# A nanobody interface on proteasome assembly chaperone 3

The target was proteasome assembly chaperone 3 from a flowering plant, possibly a single domain of the full protein. The site comprised a helical surface, where nonpolar side chains lay among charged ones, and a neighbouring strand with its nearby loops.

Target sequence: MESLDANFPVRHRKVSLETKGNKTEIVICSYEDHILVIATQIGAMGTILHARKEEGMSVEPTFSVSVIFGKRDEPMMIATARRLIDHISSYVPSKTLVLSLGLKDHSSETLKEIVAAVIENRLW

Starting nanobody (VHH): QLQLVESGGGLVQAGGSMRLSCAASGTISDYEVGWHRQAPGKQRELVAKILFEFIDYDDSVKGRFTISRDNTKNTVYLQMNSLKVEDTAVYYCAAANYANTALIYWGQGTQVTVSS

The two are predicted to dock like this:
């Protein structure tokens, strides 16, 4: 469906979807040390989250998510980042996630569809 | 400090059903809660996990097991249908904060034995 854009030096993919009447534009970029995912309904960055796999002694993988910019009391946005870093780390354990969510519809339906679209169009 | 107590395990014939419960000592709505299992001589493996409306299953149980949460009872359930002898294991409940999973709370485990 979507070809890789060979714009040097960044691999990226663009996806559009629509939920509850809102069009969401998704851009996925792969960098050496992180994945950038931008999902916007408003043409702006919105809340920016950072997620990573914790380096530790635990047998079970552990993760942390922090809000770099924007509203900090949105649990479903944090959960969205958690789901994406979980998937990313199973393929490329050393990469972190930067997630930008510029949404006017924060519903769990919309966030679940964004996660599904990103995973379907993954660059990792 | 969150405490987790599993219940509902026991002996069941292959093809049967069983429901496990994980009762928490406090509010779990902000936790990712998962069921893990450990068969004799094997490493503990994730079976299913739930975080708000995000649910994930191991491929070996997909379609047969269902995880669910009742936040009013601070309890997470694992409904296990079409049980196979391979599902025999000690089942553990685990919980971690949705934003940072560095601290994981574990239950004591409940034995599930599936006989042929």
């Amino acid at each position: 469906m979507e070809s890789l854009d060979a714009n040097f030096p960044v691999r990226h993919r663009k996806v559009s979807l629509e939920t509850k009447g809102n069009k969401t534009e998704i851009v996925i970029c792969s960098y050496e040390d992180h994945i950038l995912v931008i999902a916007t309904q408003i043409g702006a960055m919105g809340t920016i989250l950072h997620a990573r796999k914790e380096e530790g002694m635990s047998v079970e993988p552990t993760f942390s998510v922090s809000v770099i910019f924007g509203k900090r009391d949105e649990p479903m946005m944090i959960a969205t980042a958690r789901r994406l870093i979980d998937h990313i780390s199973s393929y490329v354990p050393s990469k972190t996630l930067v997630l930008s969510l510029g949404l006017k519809d924060h519903s769990s339906e919309t966030l679940k569809e964004i996660v599904a679209a990103v995973i379907e169009n993954r660059l990792w | 400090q969150l405490q987790l107590v599993e219940s509902g395990g026991g002996l069941v014939q292959a093809g049967g059903s069983m429901r496990l419960s994980c009762a928490a000592s406090g509010t779990i709505s902000d936790y990712e809660v998962g069921w893990h299992r450990q068969a004799p001589g094997k490493q503990r493996e994730l079976v299913a996990k739930i975080l708000f409306e995000f649910i994930d299953y191991d491929d070996s149980v997909k379609g047969r097991f269902t995880i669910s949460r009742d936040n009013t009872k601070n309890t997470v359930y694992l409904q296990m249908n079409s049980l196979k002898v391979e599902d025999t294991a000690v089942y553990y409940c685990a919980a971690a904060n949705y934003a940072n999973t560095a601290l994981i709370y574990w239950g004591q485990g409940t034995q599930v034995t599936v006989s042929s």

All structures and outcomes here were predicted computationally, and none was tested by experiment. Residues are numbered sequentially along each chain, without an antibody numbering scheme. Every substitution was in the binder, and each mutant was built from and compared with the incumbent, the best design up to that point.

## CDR1, CDR2 and the helical surface

The first mutant changed glutamate 53 to leucine, phenylalanine 54 to glutamate and alanine 102 to histidine. It was predicted to bind far worse, and no reliable complex emerged. Binder Phe54 had lain against target Met76, Ala79, Thr80, Arg83, Lys112 and Val115, while Glu53 had hydrogen-bonded to target Ser108 and Ala102 had only grazed target Thr62. Placing a charge in the largely nonpolar pocket around position 54 was a plausible cause, though it was not tested alone.

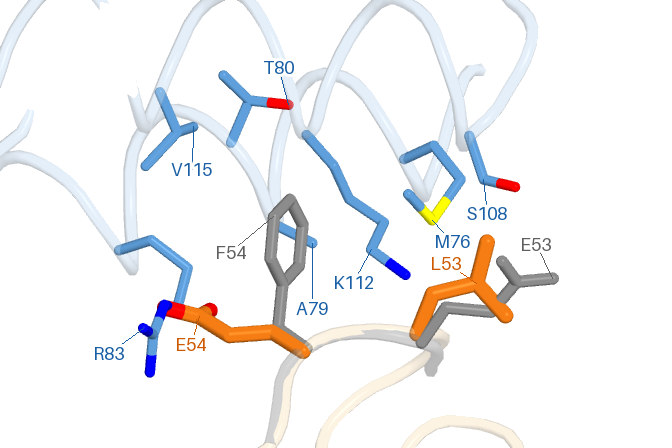
Phenylalanine 54 to glutamate and glutamate 53 to leucine are laid onto the incumbent's pose, with old side chains gray, new ones orange and target residues, including Met76, Ala79 and Ser108, blue. In every panel, a dashed line is a polar contact in that particular model; the text follows the consensus of the predictions, so the two can differ.

Changing glutamate 32 to asparagine and isoleucine 55 to tyrosine was expected to hurt greatly. The mutant could not be placed with confidence. Binder Glu32, in CDR1, had formed a salt bridge with target Arg82, whereas Ile55 had no lasting partner, so the lost charge was the likelier explanation.

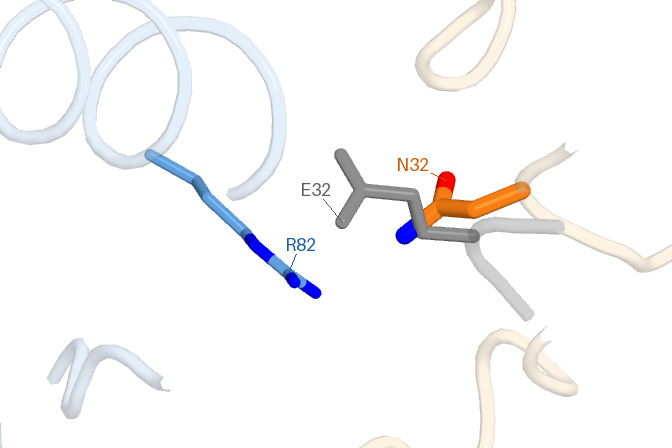
Glutamate 32 to asparagine is shown beside target Arg82.

With aspartate 56 to threonine and threonine 101 to serine, predicted binding was stronger. Binder Asp56 had formed a salt bridge with target Arg83 but also sat near the negative target Asp86. Neutral threonine only brushed that arginine, and relief from repulsion may have outweighed the lost bridge. Binder Ser101 kept the packing against target Thr62 and the hydrogen bonds to the main chain of target Phe63, while binder Asn97 gained a backbone hydrogen bond to target Arg82. Both substitutions were carried forward.

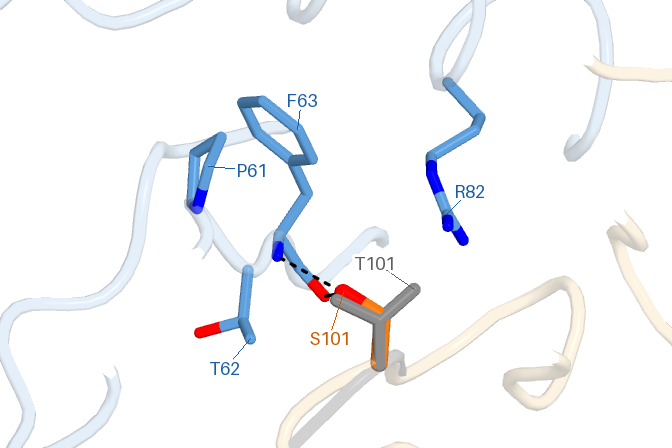
Threonine 101 to serine is shown with target Pro61, Thr62, Phe63 and Arg82.

## CDR3, CDR2 and the surface between strand and helix

Asparagine 97 to histidine with isoleucine 104 to arginine was predicted to be tolerated, with no clear gain. Binder His97 lost the bond to target Arg82. Arg104 left target Thr62 to lie against target Glu60 and bond to the backbone of target Pro61, but brought its positive charge near target Arg82. Binder Ala99 also lost its backbone bond to target Val65. Gains and losses seemed to cancel, and the incumbent stayed.

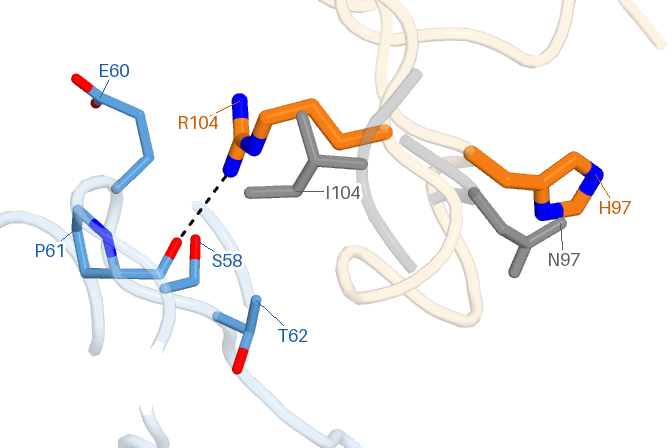
Isoleucine 104 to arginine and asparagine 97 to histidine appear with target Glu60, Pro61 and Thr62.

Lysine 49 to serine, phenylalanine 52 to glycine and tyrosine 98 to phenylalanine were together predicted to be very damaging. No dependable binding geometry was found. Binder Lys49 had paired with target Asp86, Phe52 had covered target Pro75, Met76 and Ala79, and Tyr98 had rested on target Pro75 and Ile78. A charge, a ring and a hydroxyl vanished at once, so their effects could not be separated.

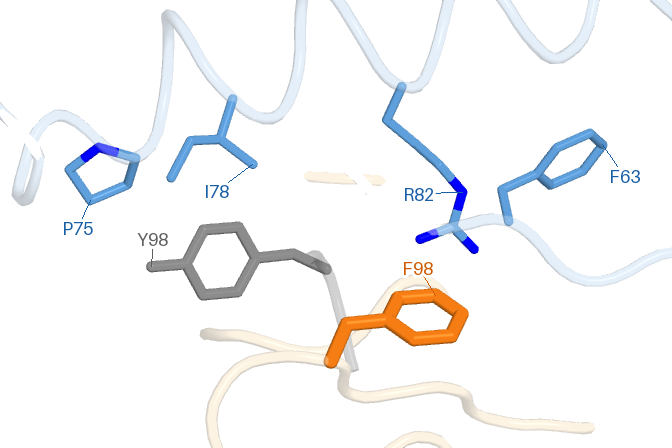
Tyrosine 98 to phenylalanine is laid onto the incumbent's pose near target Phe63, Pro75, Ile78 and Arg82.

A mutant combining phenylalanine 54 to tyrosine with alanine 99 to tyrosine was predicted to bind much worse. It added a hydroxyl at the pocket position and a large ring where the binder's backbone had met target Val65. Its placement was too uncertain for contacts to explain the result.

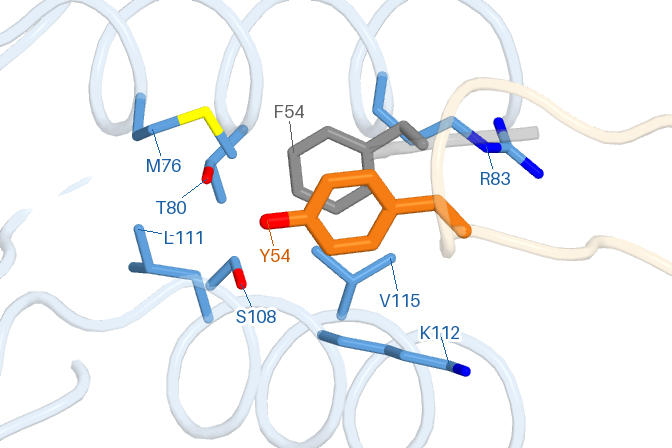
Phenylalanine 54 to tyrosine is shown among target Met76, Thr80, Arg83, Lys112 and Val115.

Glutamate 32 to glutamine, phenylalanine 52 to tryptophan and alanine 99 to valine made predicted binding far weaker. Binder Gln32 gave up the salt bridge with target Arg82 for a hydrogen bond to target Glu60, and Val99 lost the backbone bond to target Val65. Trp52 touched the same residues as phenylalanine had, which suggested that the lost polar links mattered, although its bulk could have contributed.

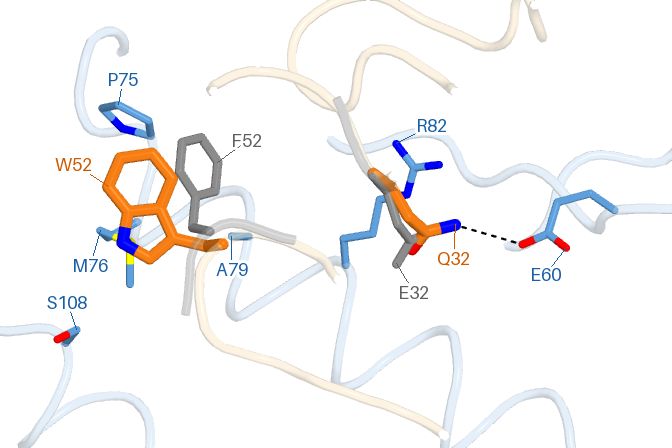
Phenylalanine 52 to tryptophan and glutamate 32 to glutamine appear with target Glu60, Pro75, Met76, Ala79 and Arg82.

Glutamate 53 to aspartate, paired with alanine 99 to tyrosine, was expected to hurt. The shorter Asp53 still bonded to target Ser108 but lacked the incumbent's salt bridge to target Lys112. Tyr99 kept the backbone bond to target Val65 and added contact with target Ile78. Elsewhere, binder Asn97 and Tyr98 lost their backbone bonds to target Arg82, and binder Lys49 came near that like charge. Several small costs may have added up.

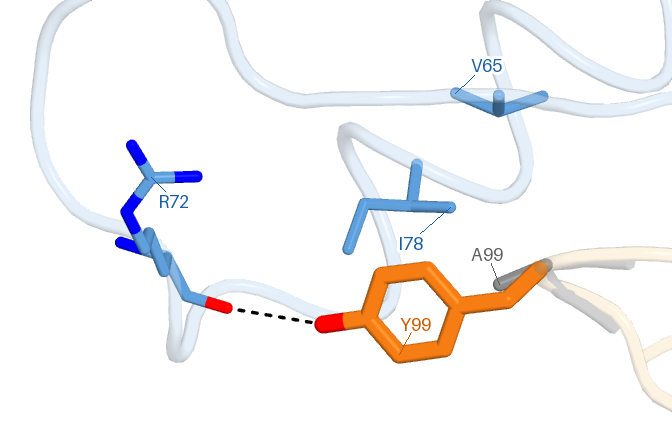
Alanine 99 to tyrosine is shown with target Val65, Arg72 and Ile78.

## The nonpolar face of the helix

With leucine 51 to glutamine and asparagine 100 to valine, the nanobody was predicted to bind far worse. Binder Leu51 had rested against target Ala79 and Arg82, but glutamine retained only the alanine, and binder Phe54 lost target Met76. Val100 gave up only faint contacts with target Phe63 and Ser64. A polar amide was probably a poor replacement for leucine's hydrocarbon surface.

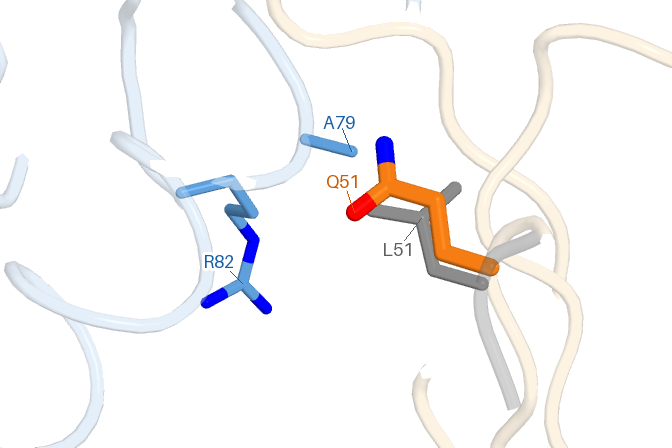
Leucine 51 to glutamine is shown against target Ala79 and Arg82.

Another mutant changed phenylalanine 52 to threonine, tyrosine 98 to aspartate and serine 101 to leucine. This was predicted to be severely damaging, and it gave no trustworthy complex. Polar groups replaced both rings that had touched target Pro75, and leucine lacked the hydroxyl that had bonded to the backbone of target Phe63. Any of these could have been costly.

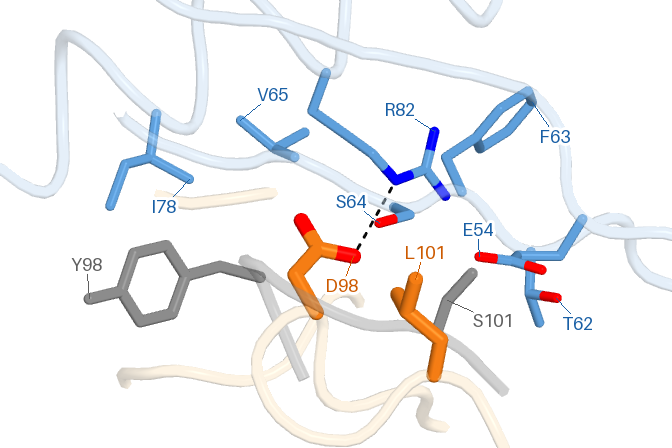
Serine 101 to leucine and tyrosine 98 to aspartate appear with target Thr62, Phe63, Ile78 and Arg82.

Phenylalanine 52 to valine with phenylalanine 54 to isoleucine left predicted binding much weaker. Binder Val52 still covered target Pro75, Met76 and Ala79, but Ile54 no longer reached target Thr80, Lys112 or Val115. The backbone bonds to target Arg82 also disappeared. The contacts pointed to an underfilled pocket, since isoleucine cannot span the distance that a ring does.

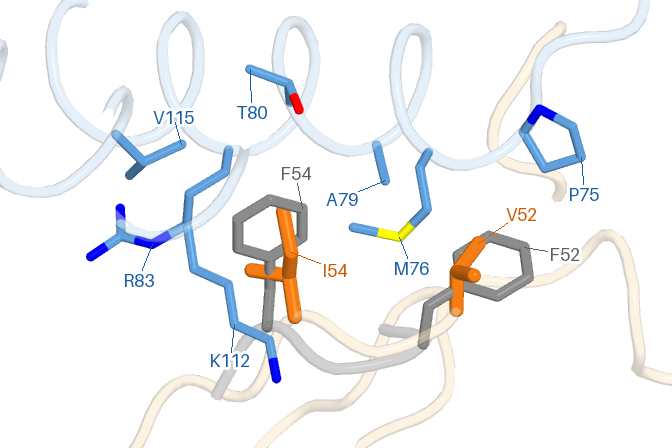
Phenylalanine 54 to isoleucine and phenylalanine 52 to valine appear with target Pro75, Met76, Ala79, Thr80, Lys112 and Val115.

Phenylalanine 52 to valine with tyrosine 98 to isoleucine was predicted to be advantageous. Both smaller side chains preserved the packing, Val52 on target Pro75, Met76 and Ala79, and Ile98 on target Pro75 and Ile78. Binder Glu53 gained a backbone hydrogen bond with target Lys112, and binder Glu32 no longer sat near target Asp86, although the backbone bonds to target Arg82 were lost. Compact nonpolar groups may have let the loops settle better. Both substitutions entered the incumbent, and the shared valine cast further suspicion on Ile54 in the preceding mutant.

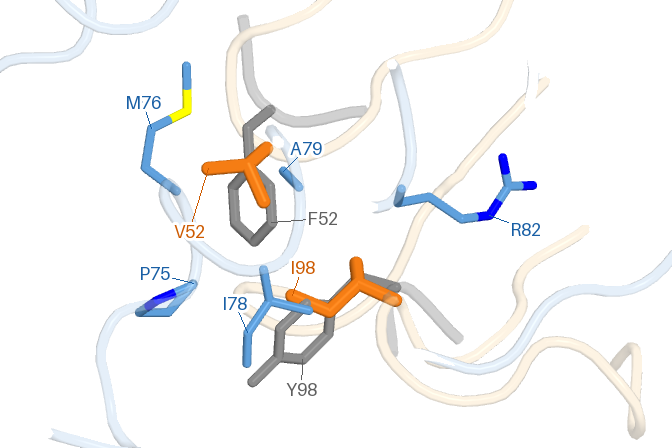
Phenylalanine 52 to valine and tyrosine 98 to isoleucine are shown with target Pro75, Met76, Ile78 and Ala79.

## The strand edge and the helical pocket

Leucine 51 to valine, asparagine 100 to leucine and serine 101 to tyrosine were expected to hurt badly. Binder Val51 kept leucine's partners, and position 100 remained marginal. Tyr101 lay against target Thr62 and Phe63 but lost serine's hydrogen bonds to the strand. Backbone pairing needs a close approach, which the bulky ring probably prevented.

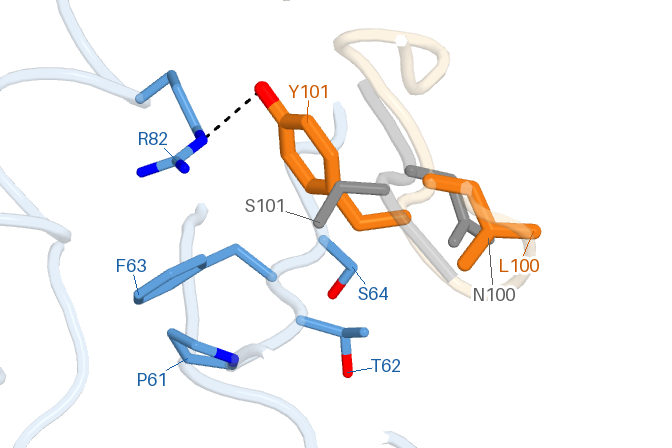
Serine 101 to tyrosine and asparagine 100 to leucine appear beside target Thr62, Phe63 and Ser64.

For phenylalanine 54 to glutamine with isoleucine 98 to histidine, predicted binding was far weaker. The binder had no well-defined position. Both substitutions put more polar groups where hydrocarbon had met the target, in the pocket and over target Pro75 and Ile78, presumably reducing the benefit of burying those surfaces.

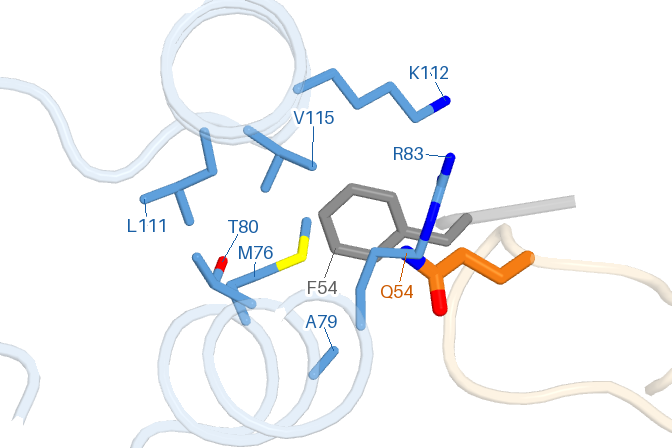
Phenylalanine 54 to glutamine is shown among target Met76, Ala79, Thr80, Leu111 and Val115.

Phenylalanine 54 to tyrosine, alanine 99 to tyrosine and isoleucine 104 to arginine were together expected to help. Binder Tyr54 kept the pocket contacts and added a hydrogen bond to target Thr80. Tyr99 retained its backbone bond to target Val65, leaned on target Ile78 and bonded to the backbone of target Arg72. Arg104 reached target Glu60, albeit near the positive target Arg82, whereas isoleucine had by then no stable contact. All three were carried forward.

The same two tyrosines had earlier been predicted to be very damaging. This time they were accompanied by binder Val52, Ile98 and Arg104, so their effect apparently depended on the surrounding sequence.

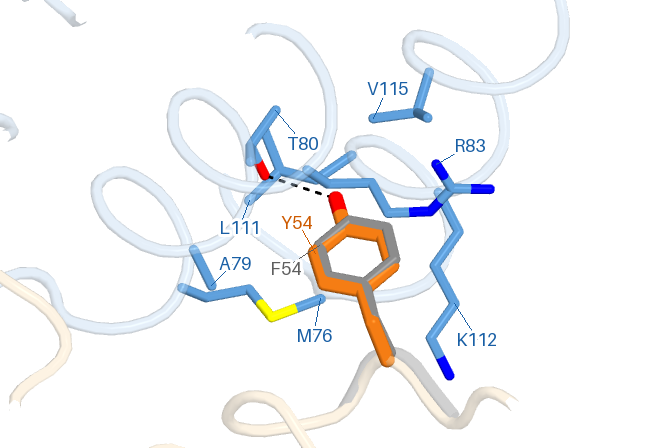
Phenylalanine 54 to tyrosine is shown with target Met76, Ala79, Thr80, Arg83 and Val115.

## The rim of the pocket

Glutamate 32 to tyrosine with glutamate 53 to phenylalanine was predicted to be highly damaging. The nanobody adopted a different pose, with Tyr32 at target Ala116 and Glu120, and Phe53 against target Thr19, Lys20, Glu109 and Glu113. The two acids, through their bonds to target Arg82 and Ser108, had probably helped to set its orientation.

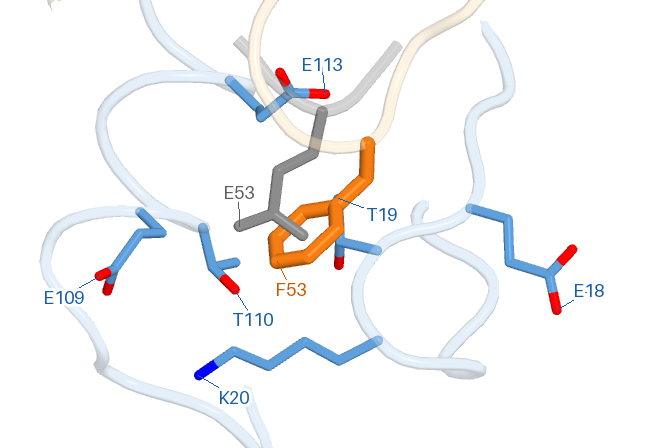
Glutamate 53 to phenylalanine appears near target Thr19, Lys20, Glu109 and Glu113, with the incumbent laid onto the mutant's pose.

Glutamate 53 to aspartate with isoleucine 98 to arginine left predicted binding essentially unchanged. Binder Asp53 kept the contacts with target Met76, Ser108 and Lys112, and this time had no salt bridge to lose. Arg98 still lay on target Pro75 and Ile78, presumably through its hydrocarbon stem, and added a backbone bond to target Arg82. Binder Arg104 gained a salt bridge with target Glu60, yet the added contacts brought no net advantage, and the incumbent stayed.

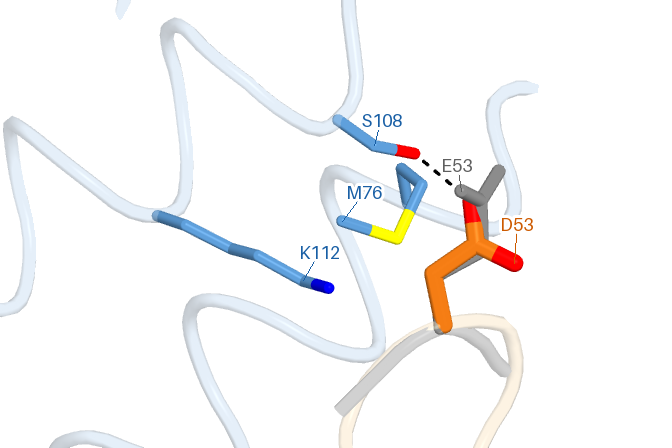
Glutamate 53 to aspartate is shown with target Met76, Ser108 and Lys112.

## The whole interface

The best design carried Val52, Tyr54, Thr56, Ile98, Tyr99, Ser101 and Arg104. It was predicted to bind far better than the starting nanobody, with a confidently modelled interface.

Its sequence: QLQLVESGGGLVQAGGSMRLSCAASGTISDYEVGWHRQAPGKQRELVAKILVEYITYDDSVKGRFTISRDNTKNTVYLQMNSLKVEDTAVYYCAAANIYNSALRYWGQGTQVTVSS

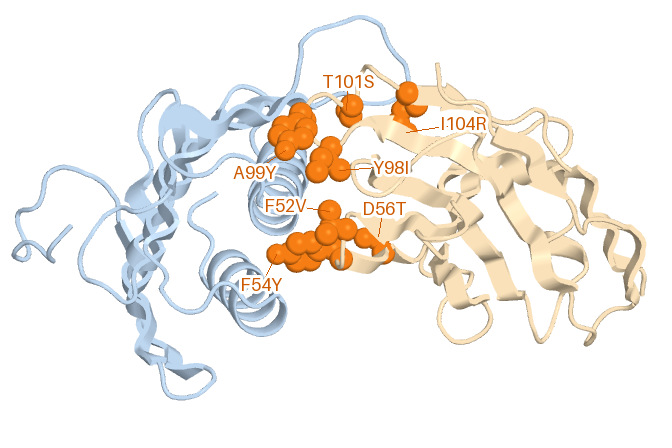
The whole complex is shown with the target pale blue, the binder pale orange and the side chains that differ from the start as orange spheres.

Because substitutions came in groups, the preferences at single positions remained inferences. On the helices, the predictions favored an aromatic ring at binder position 54, spanning the pocket from target Met76 to Val115, with tyrosine also able to bond to target Thr80. Around it they favored leucine at 51 and compact nonpolar residues at 52 and 98, although arginine at 98 appeared tolerable. They also favored keeping binder Glu32 opposite target Arg82, binder Lys49 opposite target Asp86 and an acid at 53 beside target Ser108, with a neutral residue at 56.

Along the strand, the predictions favored backbone pairing from binder positions 99 and 101 to target Val65 and Phe63. A small hydroxyl side chain suited 101, while tyrosine at 99 was favored only in company with Val52, Tyr54, Ile98 and Arg104. They disfavored designs that removed the charge at 32, made 51 polar, replaced the ring at 54, stripped nonpolar surface from 52 and 98, or put bulk at 101.